Interviewer: The target is phosphohistidine phosphatase SixA from Acidobacteriota: MEIYLLRHGIAEDKAPSGRDADRRLTEEGREKLRRVLKRAHAAGVRPSLILSSPLTRAVETAEIAAKELGYEDSIVRVDCLLPDASPPGIWAELRAHRKEESILMAGHEPLFSATVAWMLGSTHGMVEFKKAGLVRIDFETLGSEPRGVLQWMLTPKLA

The starting minibinder is: RKETKYERVAREEAEDFLRFLKENGLDEKYYDLFLRELAKFRARNSELLEPYDVPDDSDDEDNDVDFLRYYLSRFSEEFILKYLGIDLNR

Modelled complex:
């Protein structure tokens, strides 16, 4: 199974509502996401399922990913992708979707850097997960413990 | 002395709370209570929040305070519910 971790793009400092959950992507954030995702599409990225944190900035990131990657199904919102969630929670969600060939997840720091480290069996994660950063990790099986192989990491500067 | 990232976001959150009090005609005495409770929250969550005790003068400004904003907004929502009886999620 191919697993993609996509950190949301640059968001506005304040939503008009004043609520953090409603903060939207900036135009710069959207442009950087499109650049990364067009590069990923050219490299053959074709998720069969897109999951997203319920926060507006993550949902908007997932919507851009769906458009750029030719994904036509619904984006599934899950609380296990909230910024203060845990890597085991993500793993349980992935195992619930074990029939999928490729899953893209839109989410946040610090969860995503912790998740990469956990999925690779590292105790000292040193991955700096930039906004609009995209990571691919491959799994032969979705067993009780993750045994992932990091394939690549893409940032806006590399795209 | 430049503000830390924590000091900036905490100040912005406190300013938003004072605005909320004024816009809703609520007693501004709650502003002082908010500041005291925010200080207690900071102390209780020091390990999680300590990485933001750095100068807010980084050249890499991809908004690396997103988690801090998220976490302090939850504090504010919980404070407003507890002391003012207002559920912002309703």
């Amino acid at each position: 199974m191919e697993i993609y971790l996509l950190r949301h793009g640059i968001a506005e400092d304040k939503a008009p509502s004043g609520r953090d959950a409603d903060r939207r992507l900036t135009e710069e954030g959207r442009e950087k996401l499109r650049r990364v995702l067009k590069r990923a599409h050219a490299a053959g990225v074709r998720p069969s399922l897109i999951l997203s944190s319920p926060l507006t900035r993550a949902v908007e990131t997932a919507e851009i990913a769906a458009k750029e990657l030719g994904y036509e199904d619904s984006i599934v919102r899950v609380d296990c992708l909230l910024p203060d969630a845990s890597p085991p929670g993500i793993w349980a969600e992935l195992r619930a979707h074990r029939k999928e060939e490729s899953i893209l997840m839109a989410g946040h720091e610090p969860l995503f850097s912790a998740t990469v480290a956990w999925m690779l069996g590292s105790t000292h994660g040193m991955v700096e997960f930039k906004k609009a950063g995209l990571v691919r990790i491959d799994f032969e099986t979705l067993g009780s413990e993750p045994r992932g192989v990091l394939q690549w990491m893409l940032t806006p500067k590399l795209a | 002395r430049k503000e830390t990232k924590y000091e900036r976001v905490a100040r912005e959150e406190a300013e938003d709370f004072l605005r909320f009090l004024k816009e809703n005609g609520l007693d501004e005495k709650y502003y002082d209570l908010f500041l005291r409770e925010l200080a207690k929250f900071r102390a209780r969550n020091s390990e999680l929040l300590e990485p933001y005790d750095v100068p807010d003068d980084s050249d890499d400004e991809d908004n690396d305070v997103d988690f801090l904003r998220y976490y302090l907004s939850r504090f504010s929502e919980e404070f407003i519910l507890k002391y003012l009886g207002i559920d912002l999620n309703r």

All structures and binding outcomes here are computed predictions, untested by experiment.

Is predicted binding diminished in the binder mutant N63W/D66E?

Designer: Yes, greatly. Loop residue N63 lies against target K131 and makes a backbone hydrogen bond to it, while D66 in helix 3 forms salt bridges with target R23 and K131. The mutant has no reliable placement. Tryptophan may crowd the loop, or the longer glutamate may misplace its charge. The start remains the baseline.

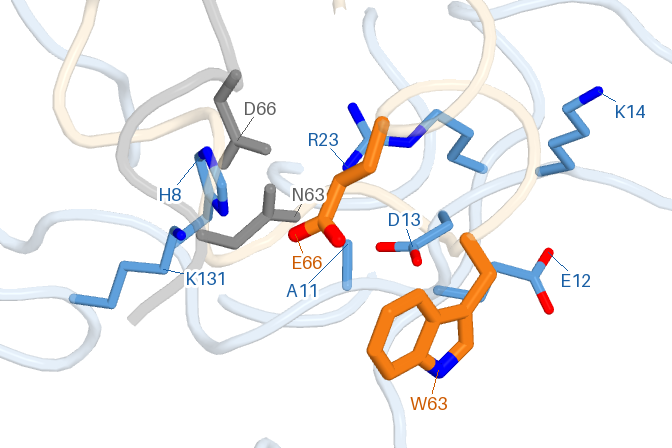
N63W/D66E overlaid on the baseline pose near target R23 and K131, with old side chains gray, new ones orange and target residues blue. Each close-up shows one of several predicted models, with close polar atoms joined by dashes; the text follows the consensus of the predictions, so the two can differ.

Interviewer: What is the expected outcome of D16P/D66K?

Designer: Binding is likely much impaired, and the model settles on no clear arrangement. Binder D16 pairs with target K14; proline removes that charge and may distort helix 1. Lysine at 66 would bring a positive charge toward target R23 and K131, inviting repulsion.

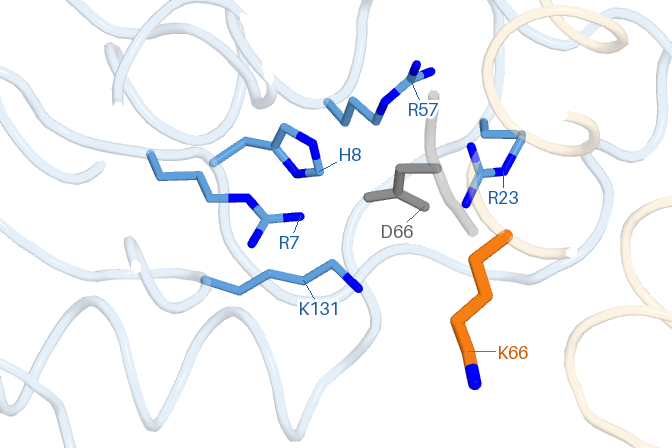
D66K overlaid on the baseline pose near target R7, R23 and K131.

Interviewer: Does E12Y/D66Y/R69H hurt or help?

Designer: It hurts predicted binding badly. Binder E12 has no stable contact, but D66 has its salt bridges, and R69 lies against target D13 and pairs with its charge. Tyrosine and a mostly neutral histidine probably cannot replace those pairings, though the mutant's contacts are unresolved.

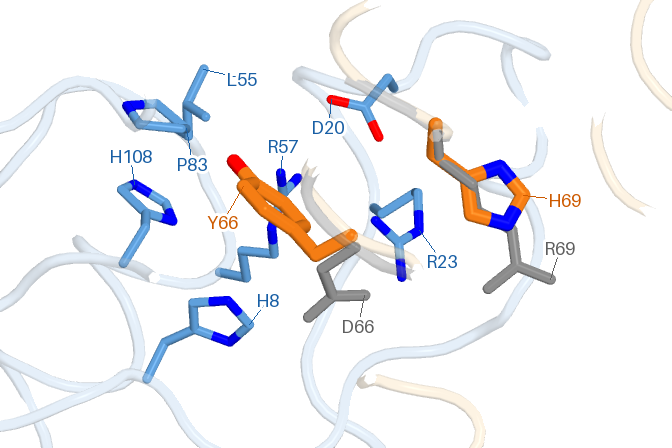
D66Y/R69H overlaid on the baseline pose near target D20, R23 and R57.

Interviewer: Is binding diminished with F34W/N63E/F67Y?

Designer: Yes, a steep drop is predicted, with no dependable pose. Binder F34 makes no lasting contact, N63 meets target K131, and F67 rests against target P83, D84 and P110. Proline rings suit a nonpolar aromatic partner, so an added hydroxyl may be unwelcome, but the substitutions cannot be separated.

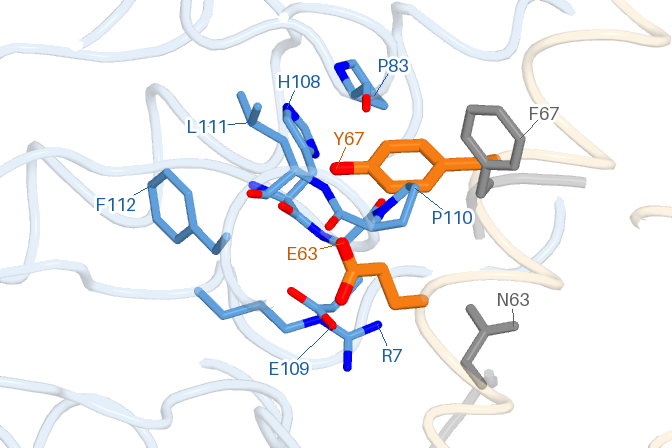
N63E/F67Y overlaid on the baseline pose near target R7, P83 and P110.

Interviewer: How should L48I/L49F/F67Y compare with the baseline?

Designer: Binding is likely far weaker. Binder positions 48 and 49 in helix 2 have no consistent contact before or after. Y67 only grazes target E109 and P110, giving up the contacts with P83 and D84. Binder D64 gains a salt bridge with target R7, and binder R19 no longer sits near the like charge of target K14, but these apparently do not compensate.

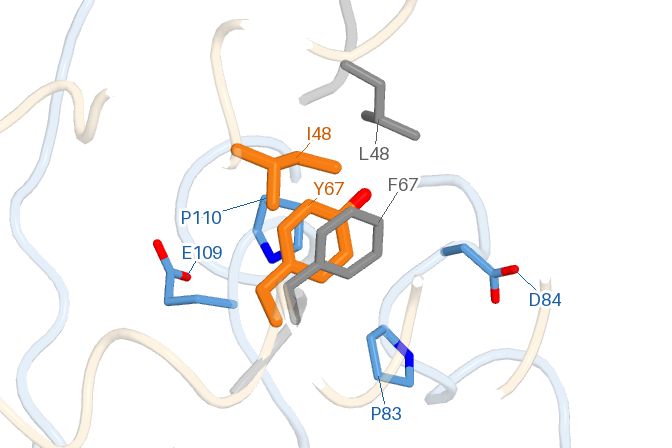
L48I/F67Y, with target P83, D84, E109 and P110.

Interviewer: Does F67W/E77D help or hurt?

Designer: It hurts modelled binding severely, leaving the binder's position uncertain. Tryptophan may be too large for the proline patch that F67 covers. Binder E77, farther along helix 3, forms a salt bridge with target R19, which the shorter aspartate may struggle to reach.

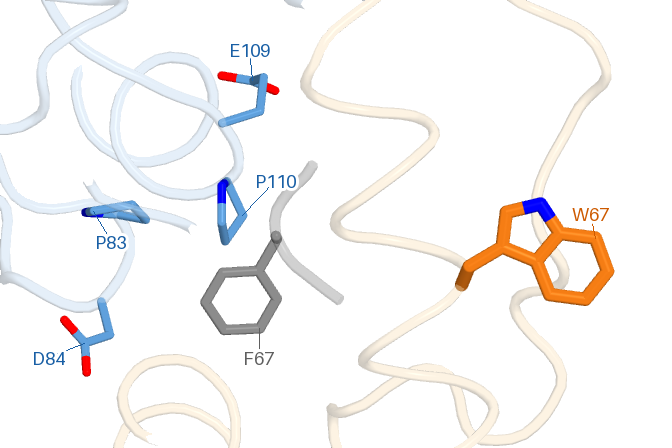
F67W overlaid on the baseline pose near target P83, D84 and P110.

Interviewer: Does D16T/S73N diminish binding?

Designer: No, predicted binding is enhanced, and this becomes the baseline. T16 trades the salt bridge with target K14 for a hydrogen bond and also contacts target G18. Where S73 only brushes target D20, N73 fits against target R19 and D20 and hydrogen bonds to the D20 backbone. The longer amide plausibly reaches this loop better, though either substitution could account for the gain.

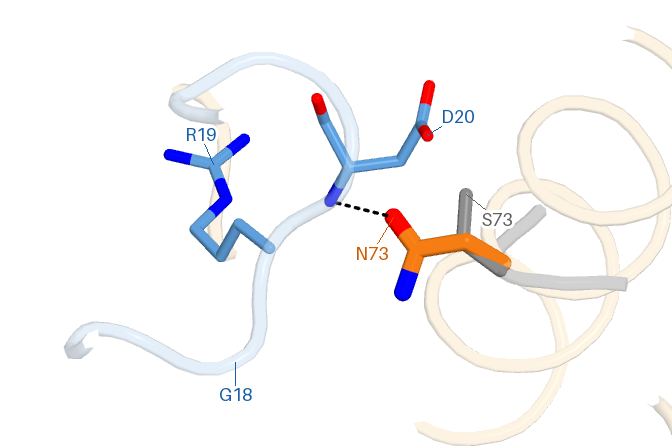
S73N beside target G18, R19 and D20.

Interviewer: What is expected of K29S/F67Y against this new baseline?

Designer: Binding is likely much impaired. Binder position 29 has no regular partner either way. Y67 keeps target P83 and P110 but loses D84, which binder Y71 now touches. Binder L88 also loses the backbone hydrogen bond it makes to target R19 in the baseline. The hydroxyl may shift how the binder sits.

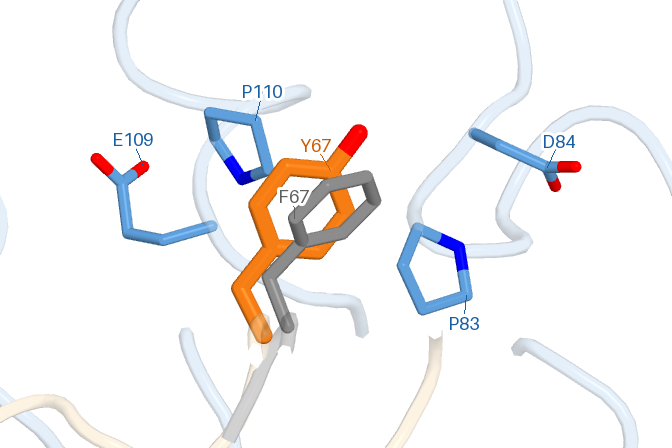
F67Y beside target P83, D84, E109 and P110.

Interviewer: Does the binder mutant R19E/D53E/F67Y hurt or help?

Designer: It hurts greatly in the prediction. R19E removes a positive charge near target K14, but E19 finds no stable partner, and loop position 53 has none before or after. Y67 again touches both target prolines without D84, making tyrosine the recurring suspect.

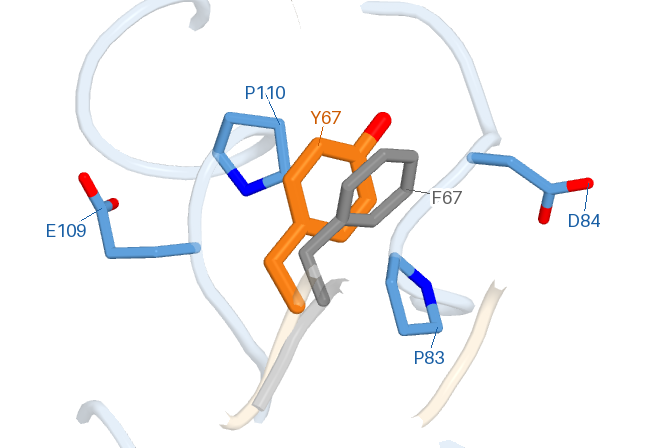
F67Y with target P83, D84 and P110.

Interviewer: Is binding diminished with R69E/E77I?

Designer: Yes, sharply, according to the model, which finds no convincing pose. Glutamate at 69 might suit nearby target R23, but it would face the acidic target D13, the arginine's former partner. Isoleucine at 77 cannot keep the salt bridge with target R19. Either loss could matter.

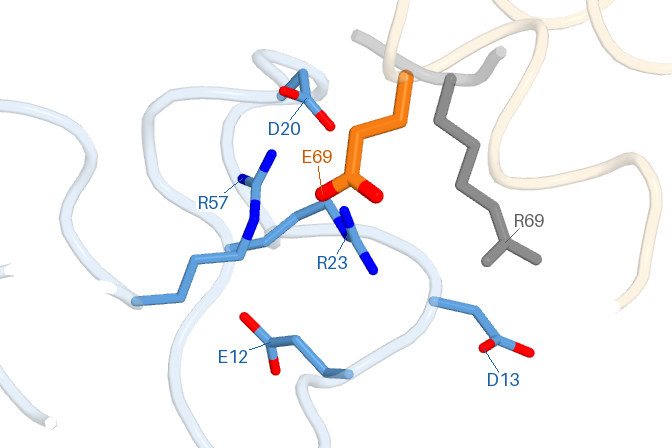
R69E overlaid on the baseline pose near target D13 and R23.

Interviewer: What is the outlook for D66W/L88I?

Designer: Binding is likely far poorer, with no trustworthy placement. In this baseline, binder D66 pairs with target R7, R23 and K131, and tryptophan would put uncharged bulk into that positive cluster. Binder L88 contacts target R19 through a backbone hydrogen bond, which isoleucine could in principle keep, so D66W seems the likelier cause.

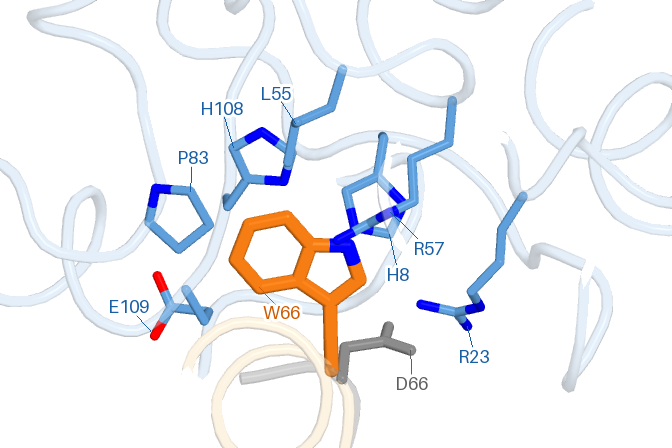
D66W overlaid on the baseline pose near target H8, R23 and R57.

Interviewer: Does F67Y/E78D help or hurt?

Designer: It hurts predicted binding heavily, and the new contacts cannot be assigned. Binder E78 has no persistent target contact, so suspicion again falls on disturbing the fit of F67 against target P83, D84 and P110. Aspartate could also destabilize helix 3.

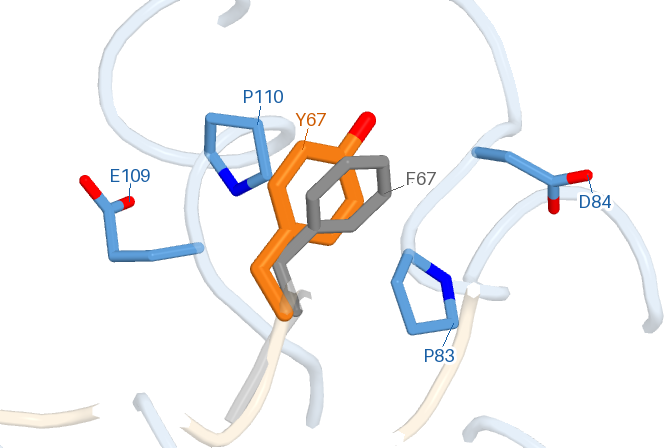
F67Y near target P83, D84, E109 and P110.

Interviewer: Does T16H/D64F/N73K diminish binding?

Designer: Yes, a large loss is expected, and no clear binding mode emerges. Phenylalanine removes the charge with which binder loop residue D64 pairs with target R7. Histidine may not fit where T16 meets target K14 and G18. Lysine replaces the amide that bonds to the target D20 backbone and could be repelled by target R19.

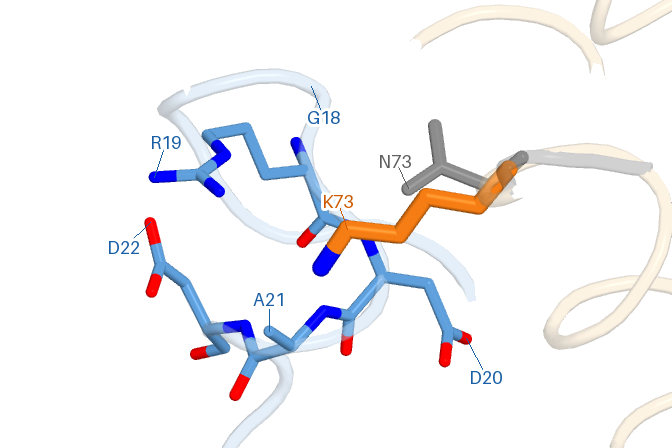
N73K overlaid on the baseline pose near target G18, R19 and D20.

Interviewer: How is the binder mutant R19E/E50A/R74K expected to fare?

Designer: Binding is likely improved, and it becomes the baseline. Binder R19 in helix 1 sits near the like charge of target K14, whereas E19 forms a salt bridge with it. K74 keeps the arginine's salt bridge with target D84, and position 50 has no stable contact in either form. Turning repulsion into attraction is an appealing explanation, but R19E is not isolated, and alongside D53E/F67Y it forms no such bridge.

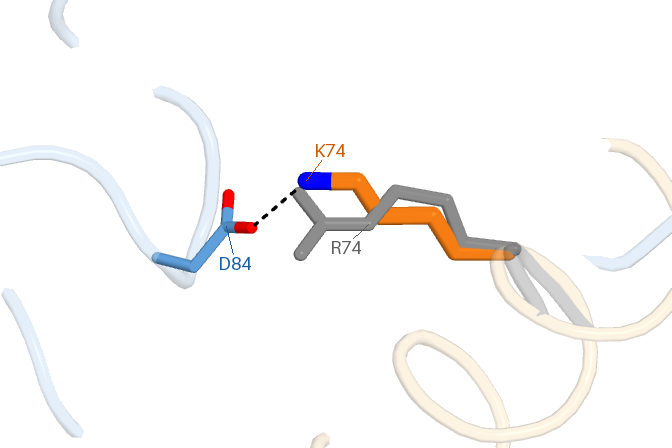
R74K beside target D84.

Interviewer: Does E19L/F67R/Y70M hurt or help?

Designer: It hurts computed binding greatly, leaving the pose in doubt. Leucine cannot pair with target K14, and arginine brings charge to the proline patch. Binder Y70 lies against target L55, P83 and D84 and hydrogen bonds to D84; methionine lacks both its ring and its hydroxyl. Any of these could contribute, and the baseline stands.

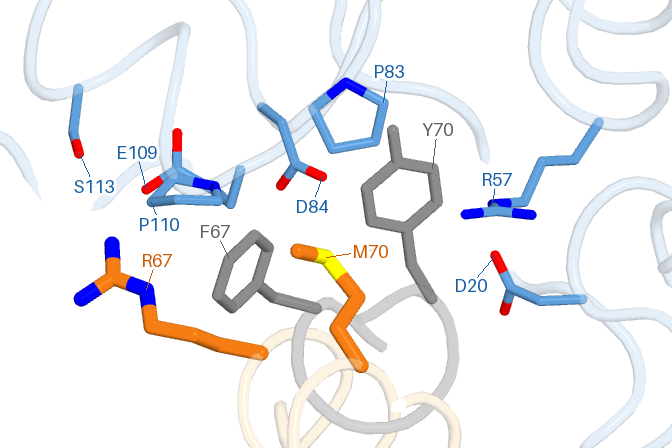
F67R/Y70M near target P83, D84 and P110.

Interviewer: Which design is best overall?

Designer: The one carrying D16T/R19E/E50A/S73N/R74K, predicted to bind far better than the start, with a confidently modelled interface: RKETKYERVAREEAETFLEFLKENGLDEKYYDLFLRELAKFRARNSELLAPYDVPDDSDDEDNDVDFLRYYLNKFSEEFILKYLGIDLNR

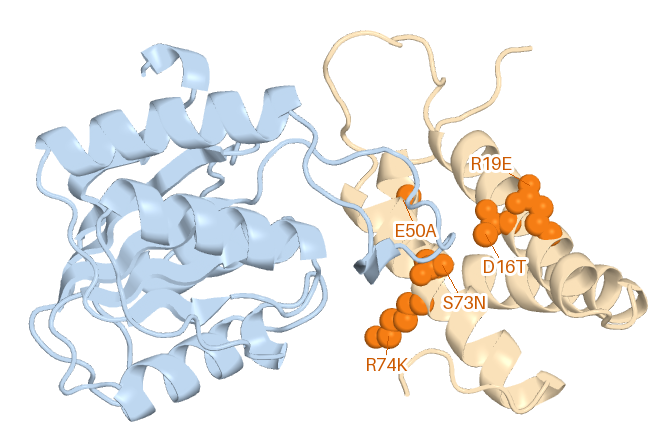
The final complex, with the target pale blue, the binder pale orange and side chains that differ from the start as orange spheres.

Interviewer: What does this target want from a binder?

Designer: The predictions favor an interface carried by helix 3, with aromatic rings flanked by matched charges. Binder F67 covers target P83, D84 and P110, while Y70 offers a ring to target L55 and P83 and a hydrogen bond to D84. A short acid at binder 66 meets target R7, R23 and K131. Positive side chains at 69 and 74 pair with target D13 and D84, respectively, and glutamate at 77 reaches target R19.

The favored design also engages the target's K14 to D20 stretch through a small polar threonine at 16, an acid at 19 and an amide at 73, while binder loop residues L88 and N89 hydrogen bond to target R19.

The predictions argue against removing or reversing these paired charges, and especially against replacing D66 or F67. Those positions are never changed alone, but every mutant altering either fares far worse, even with substitutions as mild as D66E or F67Y.